The target is a type II toxin-antitoxin system VapC family toxin from a Nitrososphaerota archaeon: MADSGRDQEHLGIDTNVLVAYLDNEHPLHPETSSLSRKSAAFCPTVIHEAYHTLVFKMKWDKQEASEVLTEVIADENNAFVNQTVRTTKVGLNMSVGHGLGGRDSLILATYLSAGLKNFLTYDKALLSLRVASYGKNSLRIRHP

The starting antibody Fv, numbered sequentially along its heavy (H:) and light (L:) chains, with target residues left unprefixed below, is: VH: EVQLVESGGGLVQPGKSLKLSCEASGFKFGRGGGHWVRQAPGRGLESVAYIFPNGINQKYADAVKGRFTVSRDNAKNLLFLQMNILKSEDTAMYYCARRDGKFEYWGQGTMVTVSS VL: DIQMTQSPSSLPASLGDRVTINCQASQDIGIALNWYQQKPGKAPKLLIYYAVSLADGVPSRFSGSGSGRDSSFTISSLESEDIGSYYCQQGESKPHTFGPGTKLEIK

Computed backbone of the complex, before any changes:
């Protein structure tokens, strides 16, 4: 009951928002400060991309990046949303139907299929969509 | 040379407060988490607190939750441990620590003694 | 917090012996296990991370094994400089919890 309501209130997080939040030297870090007070959702694609960005672009130690991301997904206030055959097929359909890249569509399909209502990103192309929909589910695409 | 140096230890009475500092040199502290670890005389190692590289999220051992606060100043390469409501069982050598690649760096420790 | 146990608590051994220290976690930690050596009056030194990986500068006579809840640490041929205390530590969840330690002594 309460967990279902909390899942709907979780903010789906894009990789660029997560990286900006975790690295205080990131130019957009100040814009992410309120996220510490919010419940967030993550999927494998976002976590894996965050690891690579932190390590190879932001020059974090590999073990530290892995451990920090593990703590993020283990936090009881956050949700980890799995990707399945069904959500992967939904993502592929969205790629074709909306002209989106496969990575973007998989993330959106994952959060849409989980019933999330909001998705935070800095990606201008995604922000220009304003809303992603599949079936009866819709996801508002917002700047943090 | 890479160094971590703790300071701020001393003798304090139960119920009082003390703030420890750890100064890092020879590397950028802000690319890794900060750890505080303590060791009571003649006893084993006990993790106390951890702070994320971003300085926002913290984790604490059960024994110190609500009493200790870890913080950091990445621009100055400093790590802090604010210890409130000190108890005799908090008496220990306090180390700060940080991993950087295949190495893990530890300070030499600062002693905190809590006694009437 | 994840509880760690360690056996034996004290280990007298002779030079050249193969010695083994065991560590057990209260829950599955995968390969997120570290081993530390501490000499009297000194800060701990990392020996093994991710259960089996040697830290830089650590002699090959040291090794680790295990996963899940059970891990072990081995010195293949004990040398006099190996005297000290040895601690396992889980690295799965922060704060990283230590085992109670094993005191290794040359007899």
């Amino acid at each position: 009951m309460a967990d279902s309501g909390r899942d709907q209130e979780h903010l789906g997080i894009d990789t660029n928002v997560l990286v900006a939040y975790l690295d205080n030297e990131h130019p957009l870090h100040p814009e992410t400060s309120s996220l510490s007070r919010k419940s967030a959702a993550f999927c494998p694609t976002v976590i894996h991309e965050a690891y690579h960005t932190l390590v190879f672009k932001m020059k974090w130690d590999k073990q530290e990046a892995s451990e920090v991301l593990t703590e993020v997904i283990a936090d009881e206030n956050n949700a980890f949303v799995n990707q399945t055959v069904r959500t992967t097929k939904v993502g592929l359909n969205m790629s074709v139907g909306h002209g989106l890249g496969g990575r973007d569509s998989l993330i959106l399909a994952t959060y849409l299929s989980a019933g999330l209502k909001n998705f935070l990103t800095y990606d201008k192309a995604l922000l220009s969509l304003r809303v992603a929909s599949y079936g009866k589910n819709s996801l508002r695409i917002r700047h943090p | 040379e890479v160094q971590l140096v703790e300071s701020g230890g001393g003798l304090v009475q139960p119920g009082k407060s003390l703030k420890l500092s750890c100064e890092a040199s020879g590397f950028k502290f802000g690319r890794g988490g900060g750890h505080w670890v303590r060791q009571a005389p003649g006893r084993g190692l006990e993790s106390v607190a951890y702070i994320f590289p971003n300085g926002i999220n913290q984790k604490y051992a059960d024994a110190v939750k609500g009493r200790f606060t870890v913080s950091r100043d990445n621009a100055k390469n400093l790590l802090f441990l604010q210890m409130n409501i000190l108890k005799s069982e908090d008496t220990a050598m306090y180390y700060c620590a940080r991993r950087d690649g295949k190495f893990e760096y530890w300070g030499q420790g600062t002693m905190v003694t809590v006694s009437s | 917090d994840i509880q760690m146990t360690q056996s034996p608590s004290s280990l007298p051994a002779s030079l050249g012996d193969r010695v083994t220290i065991n560590c057990q976690a209260s829950q599955d930690i995968g390969i997120a296990l570290n081993w530390y050596q501490q000499k009297p009056g000194k800060a701990p030194k990392l020996l093994i991370y991710y259960a089996v990986s040697l830290a830089d500068g650590v002699p090959s006579r040291f090794s680790g094994s295990g996963s899940g809840r059970d891990s072990s640490f081995t010195i293949s041929s004990l040398e006099s400089e190996d005297i000290g205390s040895y601690y396992c530590q889980q690295g799965e969840s922060k704060p990283h919890t230590f085992g109670p330690g094993t005191k290794l002594e040359i007899k």

All structures and binding changes here are computed predictions, not laboratory measurements.

What happens with H:R31→S in CDR-H1 and H:R99→K in CDR-H3? The variant is predicted to bind much more weakly than its parent, the best design so far, which therefore stays. H:R31 forms salt bridges with D23 and E25 and a hydrogen bond to the M58 backbone, while H:R99 hydrogen-bonds to Q63. Serine lacks arginine's charge and reach, but the variant has no reliable pose, and either replacement could be responsible.

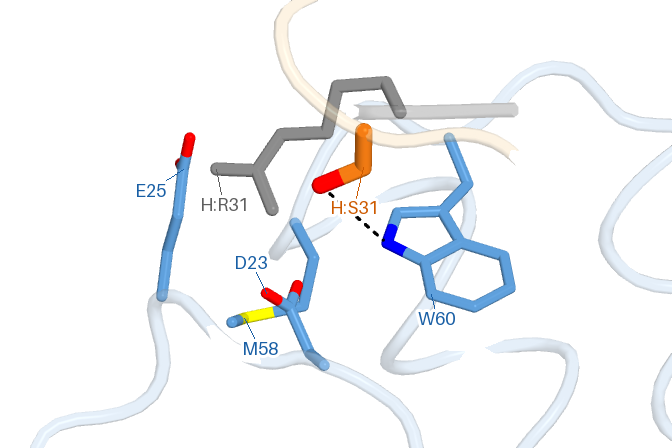
H:R31→S near D23, E25 and M58, with the old side chain gray, the new one orange and target residues blue. Here and below, any dashes link polar atoms that lie close in one sampled model; the description keeps to bonds found in a majority of the models.

How do H:D100→S and H:G101→S fare in CDR-H3? Together they are predicted to strengthen binding, and both are carried forward. H:S101 keeps glycine's backbone hydrogen bond to D61 and adds another through its hydroxyl. Position 100 only grazes D61 either way, but losing its negative charge may ease repulsion. H:R99 gives up its contacts with Q63.

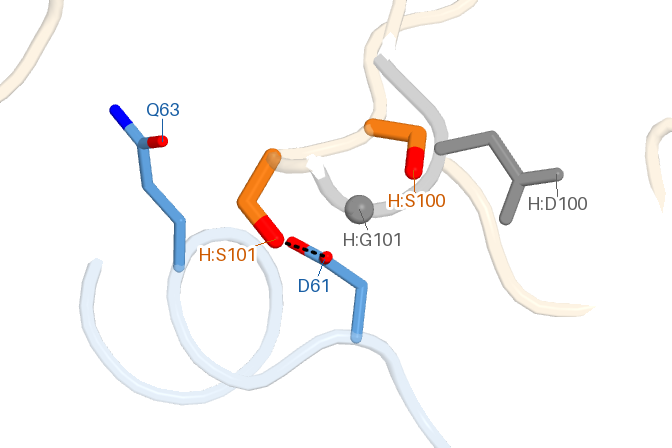
H:G101→S and H:D100→S beside D61 and Q63.

What about H:G33→S in CDR-H1 with H:R99→L? This variant is predicted to bind much more tightly and becomes the parent. H:S33 adds a side-chain hydrogen bond to E64 alongside the existing backbone one. Leucine forfeits the salt bridge that H:R99 now makes with E67, and hardly touches that residue. Elsewhere, H:S101 gains a hydrogen bond to Q63 and H:F103 settles against D61, while H:Y50 releases E64 and H:K59 releases E71. A better seating of the loops may outweigh the lost salt bridges, though neither replacement can claim the gain alone.

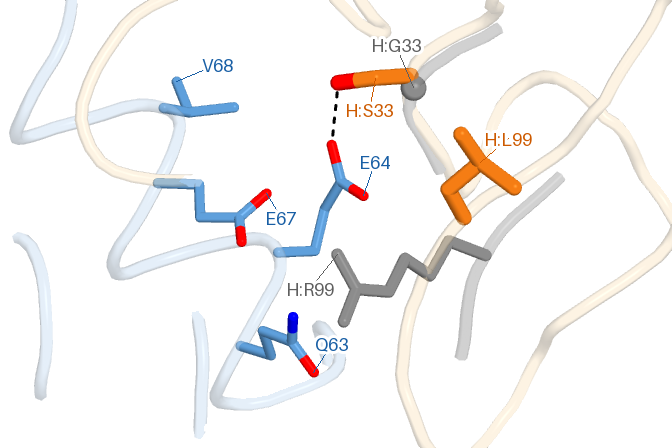
H:G33→S and H:R99→L with Q63, E64, E67 and V68.

What follows from H:K102→R in CDR-H3 and L:Y50→H in CDR-L2? Binding is predicted to weaken, so the parent stays. Lysine and arginine alike only brush D61. L:Y50 rests against Q63, which the smaller histidine scarcely reaches, and H:N57 stops packing against Y21. The lost packing is a plausible cause.

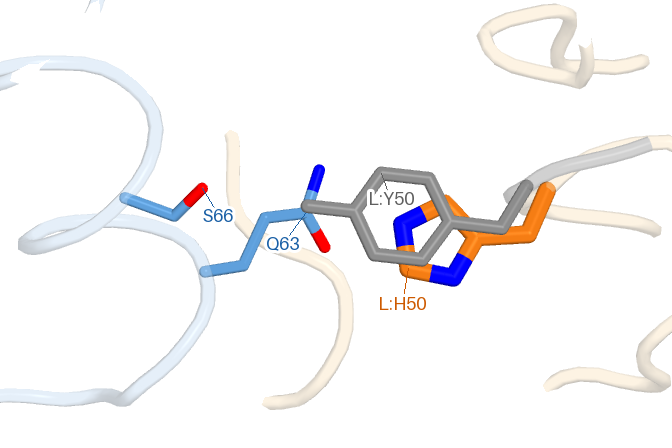
L:Y50→H near Q63 and S66.

Suppose H:N54→H in CDR-H2 is paired with L:K94→N in CDR-L3? The pair is predicted to weaken binding greatly and is dropped. In the parent, H:N54 hydrogen-bonds to the Y21 backbone and lies against L22. L:K94 makes a salt bridge with E67, packs against E71 and hydrogen-bonds to it through the backbone. With two contact sites altered and no dependable pose, the cause remains open.

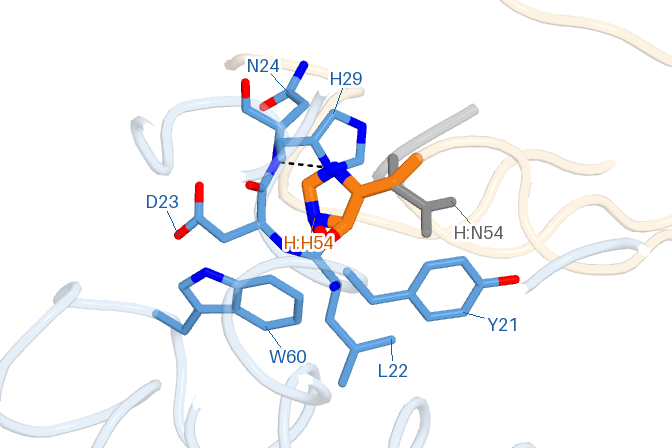
H:N54→H among Y21, L22, N24 and H29.

What does H:I56→F do in CDR-H2? The variant is predicted to bind more weakly and is set aside. Isoleucine touches Y21, whereas phenylalanine also reaches the target's H29, S33 and S36. New contacts appear around N24, E25 and the target's K59, but H:F52 loses V68 and V72, and H:S33 loses its backbone bond to E64. The larger ring seems to gain contact at the edge at the expense of the center.

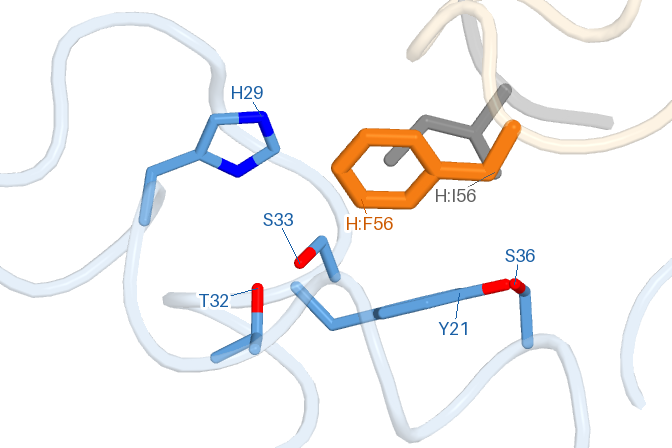
H:I56→F with the target's Y21, H29, S33 and S36.

And H:P53→L in CDR-H2 with H:R98→H in CDR-H3? These are predicted to weaken binding sharply, and neither is kept. Proline nestles against W60, E64 and V68, while leucine meets L22 and V68 in a shifted pose. Position 98 trades a faint contact with D61 for one with E64. Hydrogen bonds from H:S33 to E64 and from H:N57 to Y21 disappear, suggesting that the loops no longer line up with their partners.

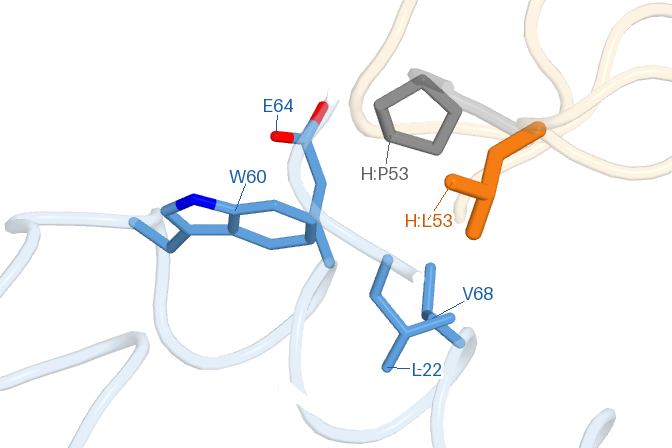
H:P53→L with L22, W60, E64 and V68.

How does H:N54→S perform alone? It is predicted to bind far more weakly, leaving the parent in place. Serine loses asparagine's hydrogen bond to the Y21 backbone and its packing against L22, merely skimming the area. H:N57 also lets go of Y21. Asparagine's longer reach and amide group probably secure this whole stretch of CDR-H2.

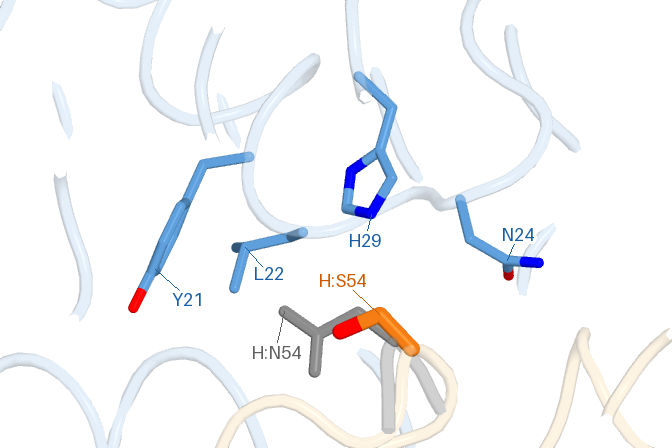
H:N54→S near Y21, L22, N24 and H29.

What comes of H:S33→Y? A large weakening of binding is predicted, and serine stays. Tyrosine keeps the backbone bond to E64 but not the side-chain one, packs against E67 and V68, and hydrogen-bonds to E71. Meanwhile H:F52 loses L22 and V72, and H:S101 loses a backbone bond to Q63. The ring likely takes up room needed for its neighbors to sit close.

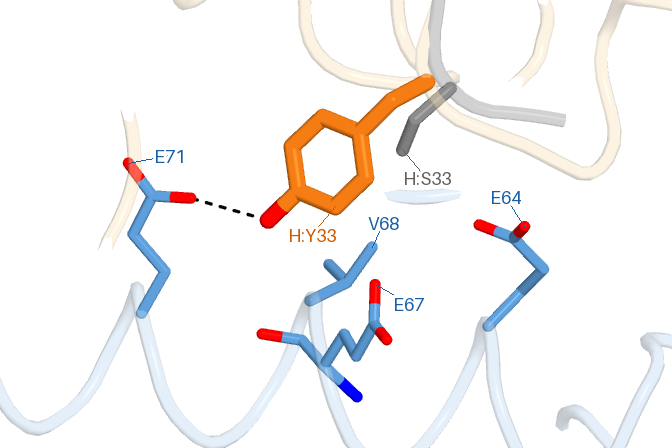
H:S33→Y facing E64, E67, V68 and E71.

What if the replacement is H:S33→R instead? This variant, too, is predicted to bind much more weakly and is discarded. In place of serine's hydrogen bonds, arginine forms salt bridges with E64, E67 and E71. Yet H:F52 loses V72, H:P53 loses V68 and H:I56 loses Y21. As with tyrosine, bulk appears to disrupt the hydrophobic packing, and complementary charge does not compensate.

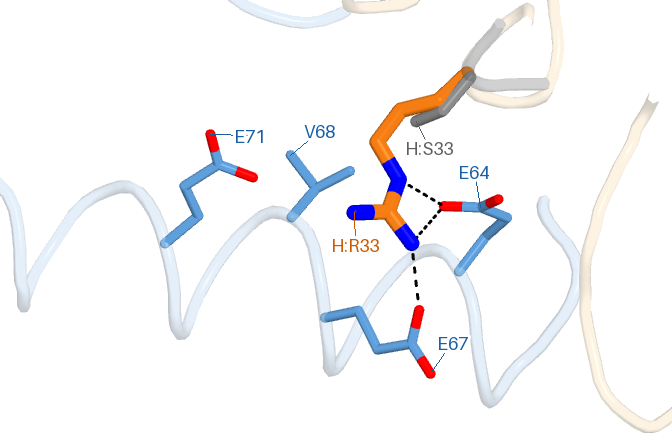
H:S33→R facing E64, E67, V68 and E71.

Where do H:N54→D and H:F103→S, the latter in CDR-H3, lead? They are predicted to weaken binding severely, so the parent stands. No trustworthy pose emerges. Aspartate lacks the amide that can donate a hydrogen bond to the Y21 backbone, and serine lacks the ring that lies against D61. Either loss could matter.

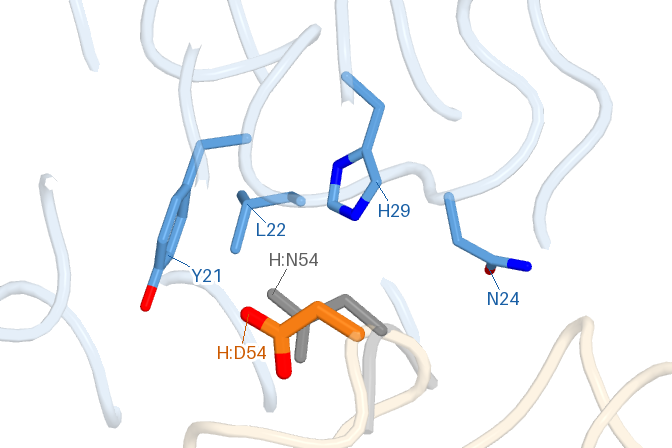
H:N54→D laid onto the parent's pose, near Y21, L22 and N24.

What is the effect of H:P53→N by itself? The variant is predicted to bind much more weakly and is not kept. Asparagine hydrogen-bonds to the L22 backbone and still touches V68, but leaves W60 and E64. The pose shifts, breaking the same H:S33 and H:N57 hydrogen bonds as in the leucine variant. Proline's compact, rigid ring probably gives the loop the shape this surface needs.

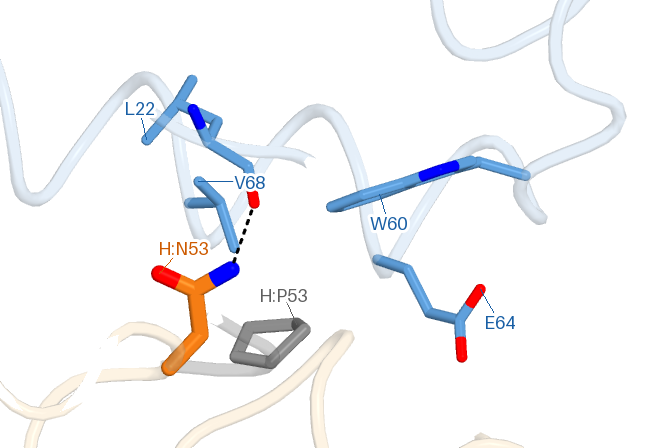
H:P53→N with L22, W60, E64 and V68.

How about L:S93→N in CDR-L3? Predicted binding is essentially unchanged, and the parent is retained. Both small polar residues only graze E71, so the interface has little to gain or lose.

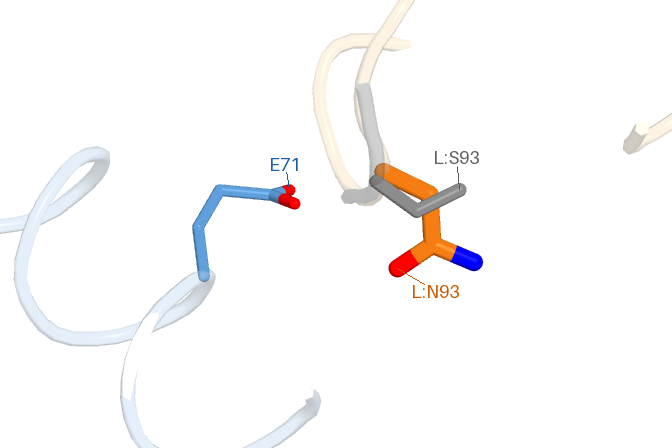
L:S93→N beside E71.

What results from H:K102→H with L:S93→Y? The combination is predicted to weaken binding greatly and is dropped. The variant finds no reliable pose, although the original residues only brush D61 and E71, respectively. Those slight contacts do not explain the result.

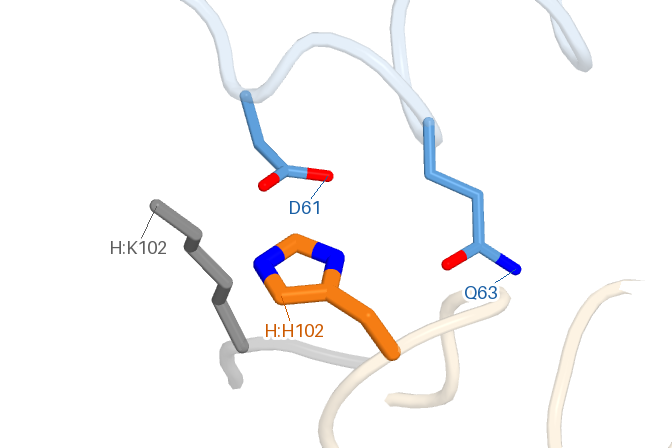
H:K102→H laid onto the parent's pose, near D61 and Q63.

What does L:K94→A do on its own? It is predicted to strengthen binding, and this variant becomes the parent. Alanine loses the salt bridge with E67 but keeps both the backbone hydrogen bond and the packing with E71. L:H96 now rests against E67 and H:K28 gains a salt bridge with E25, while H:S101 loses a hydrogen bond to Q63. Shortening the side chain may let CDR-L3 settle more closely against the helix.

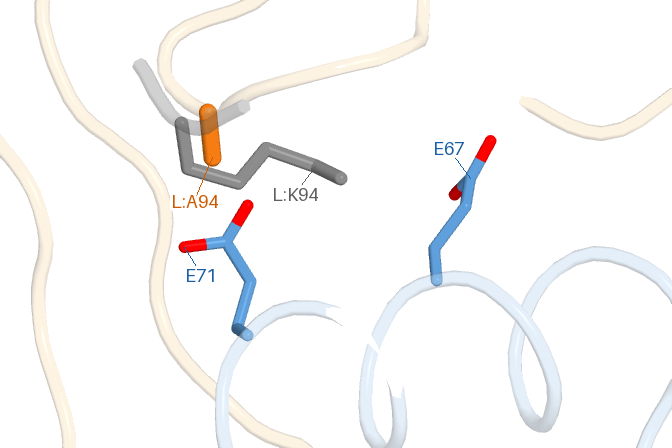
L:K94→A with E67 and E71.

How do H:Y50→T in CDR-H2 and H:L99→Q compare? The variant is predicted to bind far more weakly, and the parent stays. There is no dependable pose. H:Y50 only lightly touches E67, V68 and E71, as H:L99 does E64 and E67, so direct contacts explain little. These residues may instead support the binder's own loops.

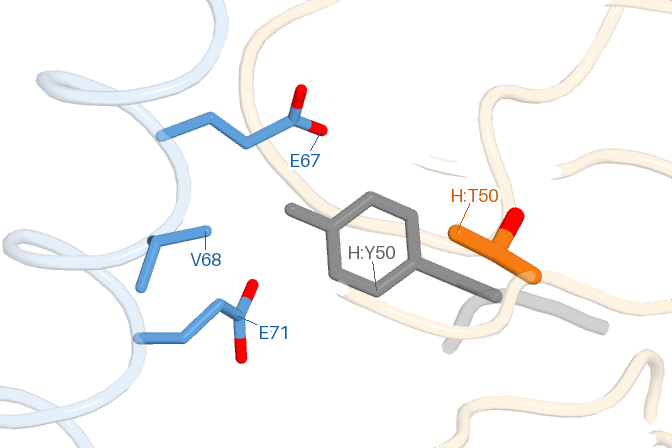
H:Y50→T near E67, V68 and E71.

What happens with H:F103→L and L:A94→F? They are predicted to weaken binding substantially, and neither is carried forward. Leucine makes no lasting target contact where H:F103 lay against D61. L:F94 keeps the backbone bond to E71 but loses alanine's packing there. H:K28, H:N74 and H:R98 also lose contacts with E25, N24 and E64, respectively. Poorer fit at either replaced position could be the cause.

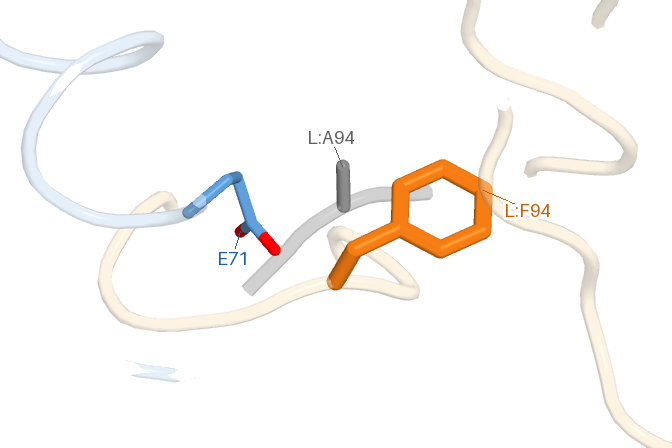
L:A94→F beside E71.

The best design carries H:G33→S, H:R99→L, H:D100→S, H:G101→S and L:K94→A. It has a confidently modelled interface and is predicted to bind much more tightly than the start: VH: EVQLVESGGGLVQPGKSLKLSCEASGFKFGRGSGHWVRQAPGRGLESVAYIFPNGINQKYADAVKGRFTVSRDNAKNLLFLQMNILKSEDTAMYYCARLSSKFEYWGQGTMVTVSS VL: DIQMTQSPSSLPASLGDRVTINCQASQDIGIALNWYQQKPGKAPKLLIYYAVSLADGVPSRFSGSGSGRDSSFTISSLESEDIGSYYCQQGESAPHTFGPGTKLEIK

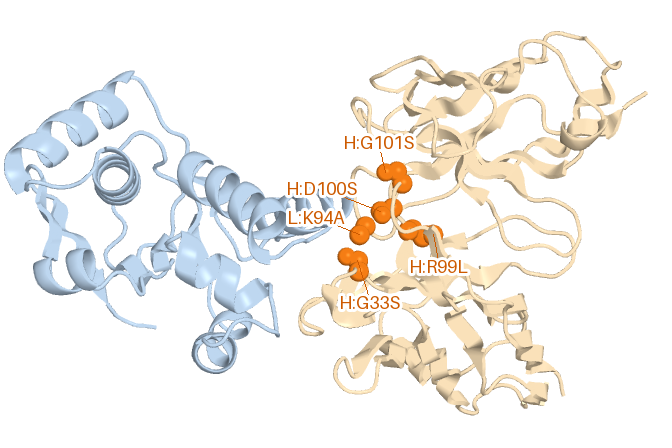
The whole final complex, with the target pale blue, the binder pale orange and side chains that differ from the start as orange spheres.

For this target, the predictions favor a closely fitted CDR-H2. Aromatic H:F52 covers L22, V68, E71 and V72, and rigid H:P53 meets W60. The amides of H:N54 and H:N57 hydrogen-bond to Y21, with the moderately sized H:I56 packed alongside. At the rim, H:K28 pairs with E25 and the framework's H:N74 with N24.

Along the acidic stretch from D61 to E71, the predictions favor small side chains at several positions: serine at H:33, bonded through its backbone to E64, serines at H:100 and H:101 near D61 and Q63, and alanine at L:94 against E71. Around them, H:R98 forms a salt bridge with E64, H:F103 lies against D61 and L:H96 against E67. Support for H:L99 and the serines at H:100 and H:101 comes from paired replacements, so their individual worth is uncertain.

The predictions argue against bulk at H:33, a larger ring at H:56, and replacing H:P53 or H:N54. Above all, they discourage adding salt bridges or extra contacts at the cost of the packing around Y21, L22, V68 and V72.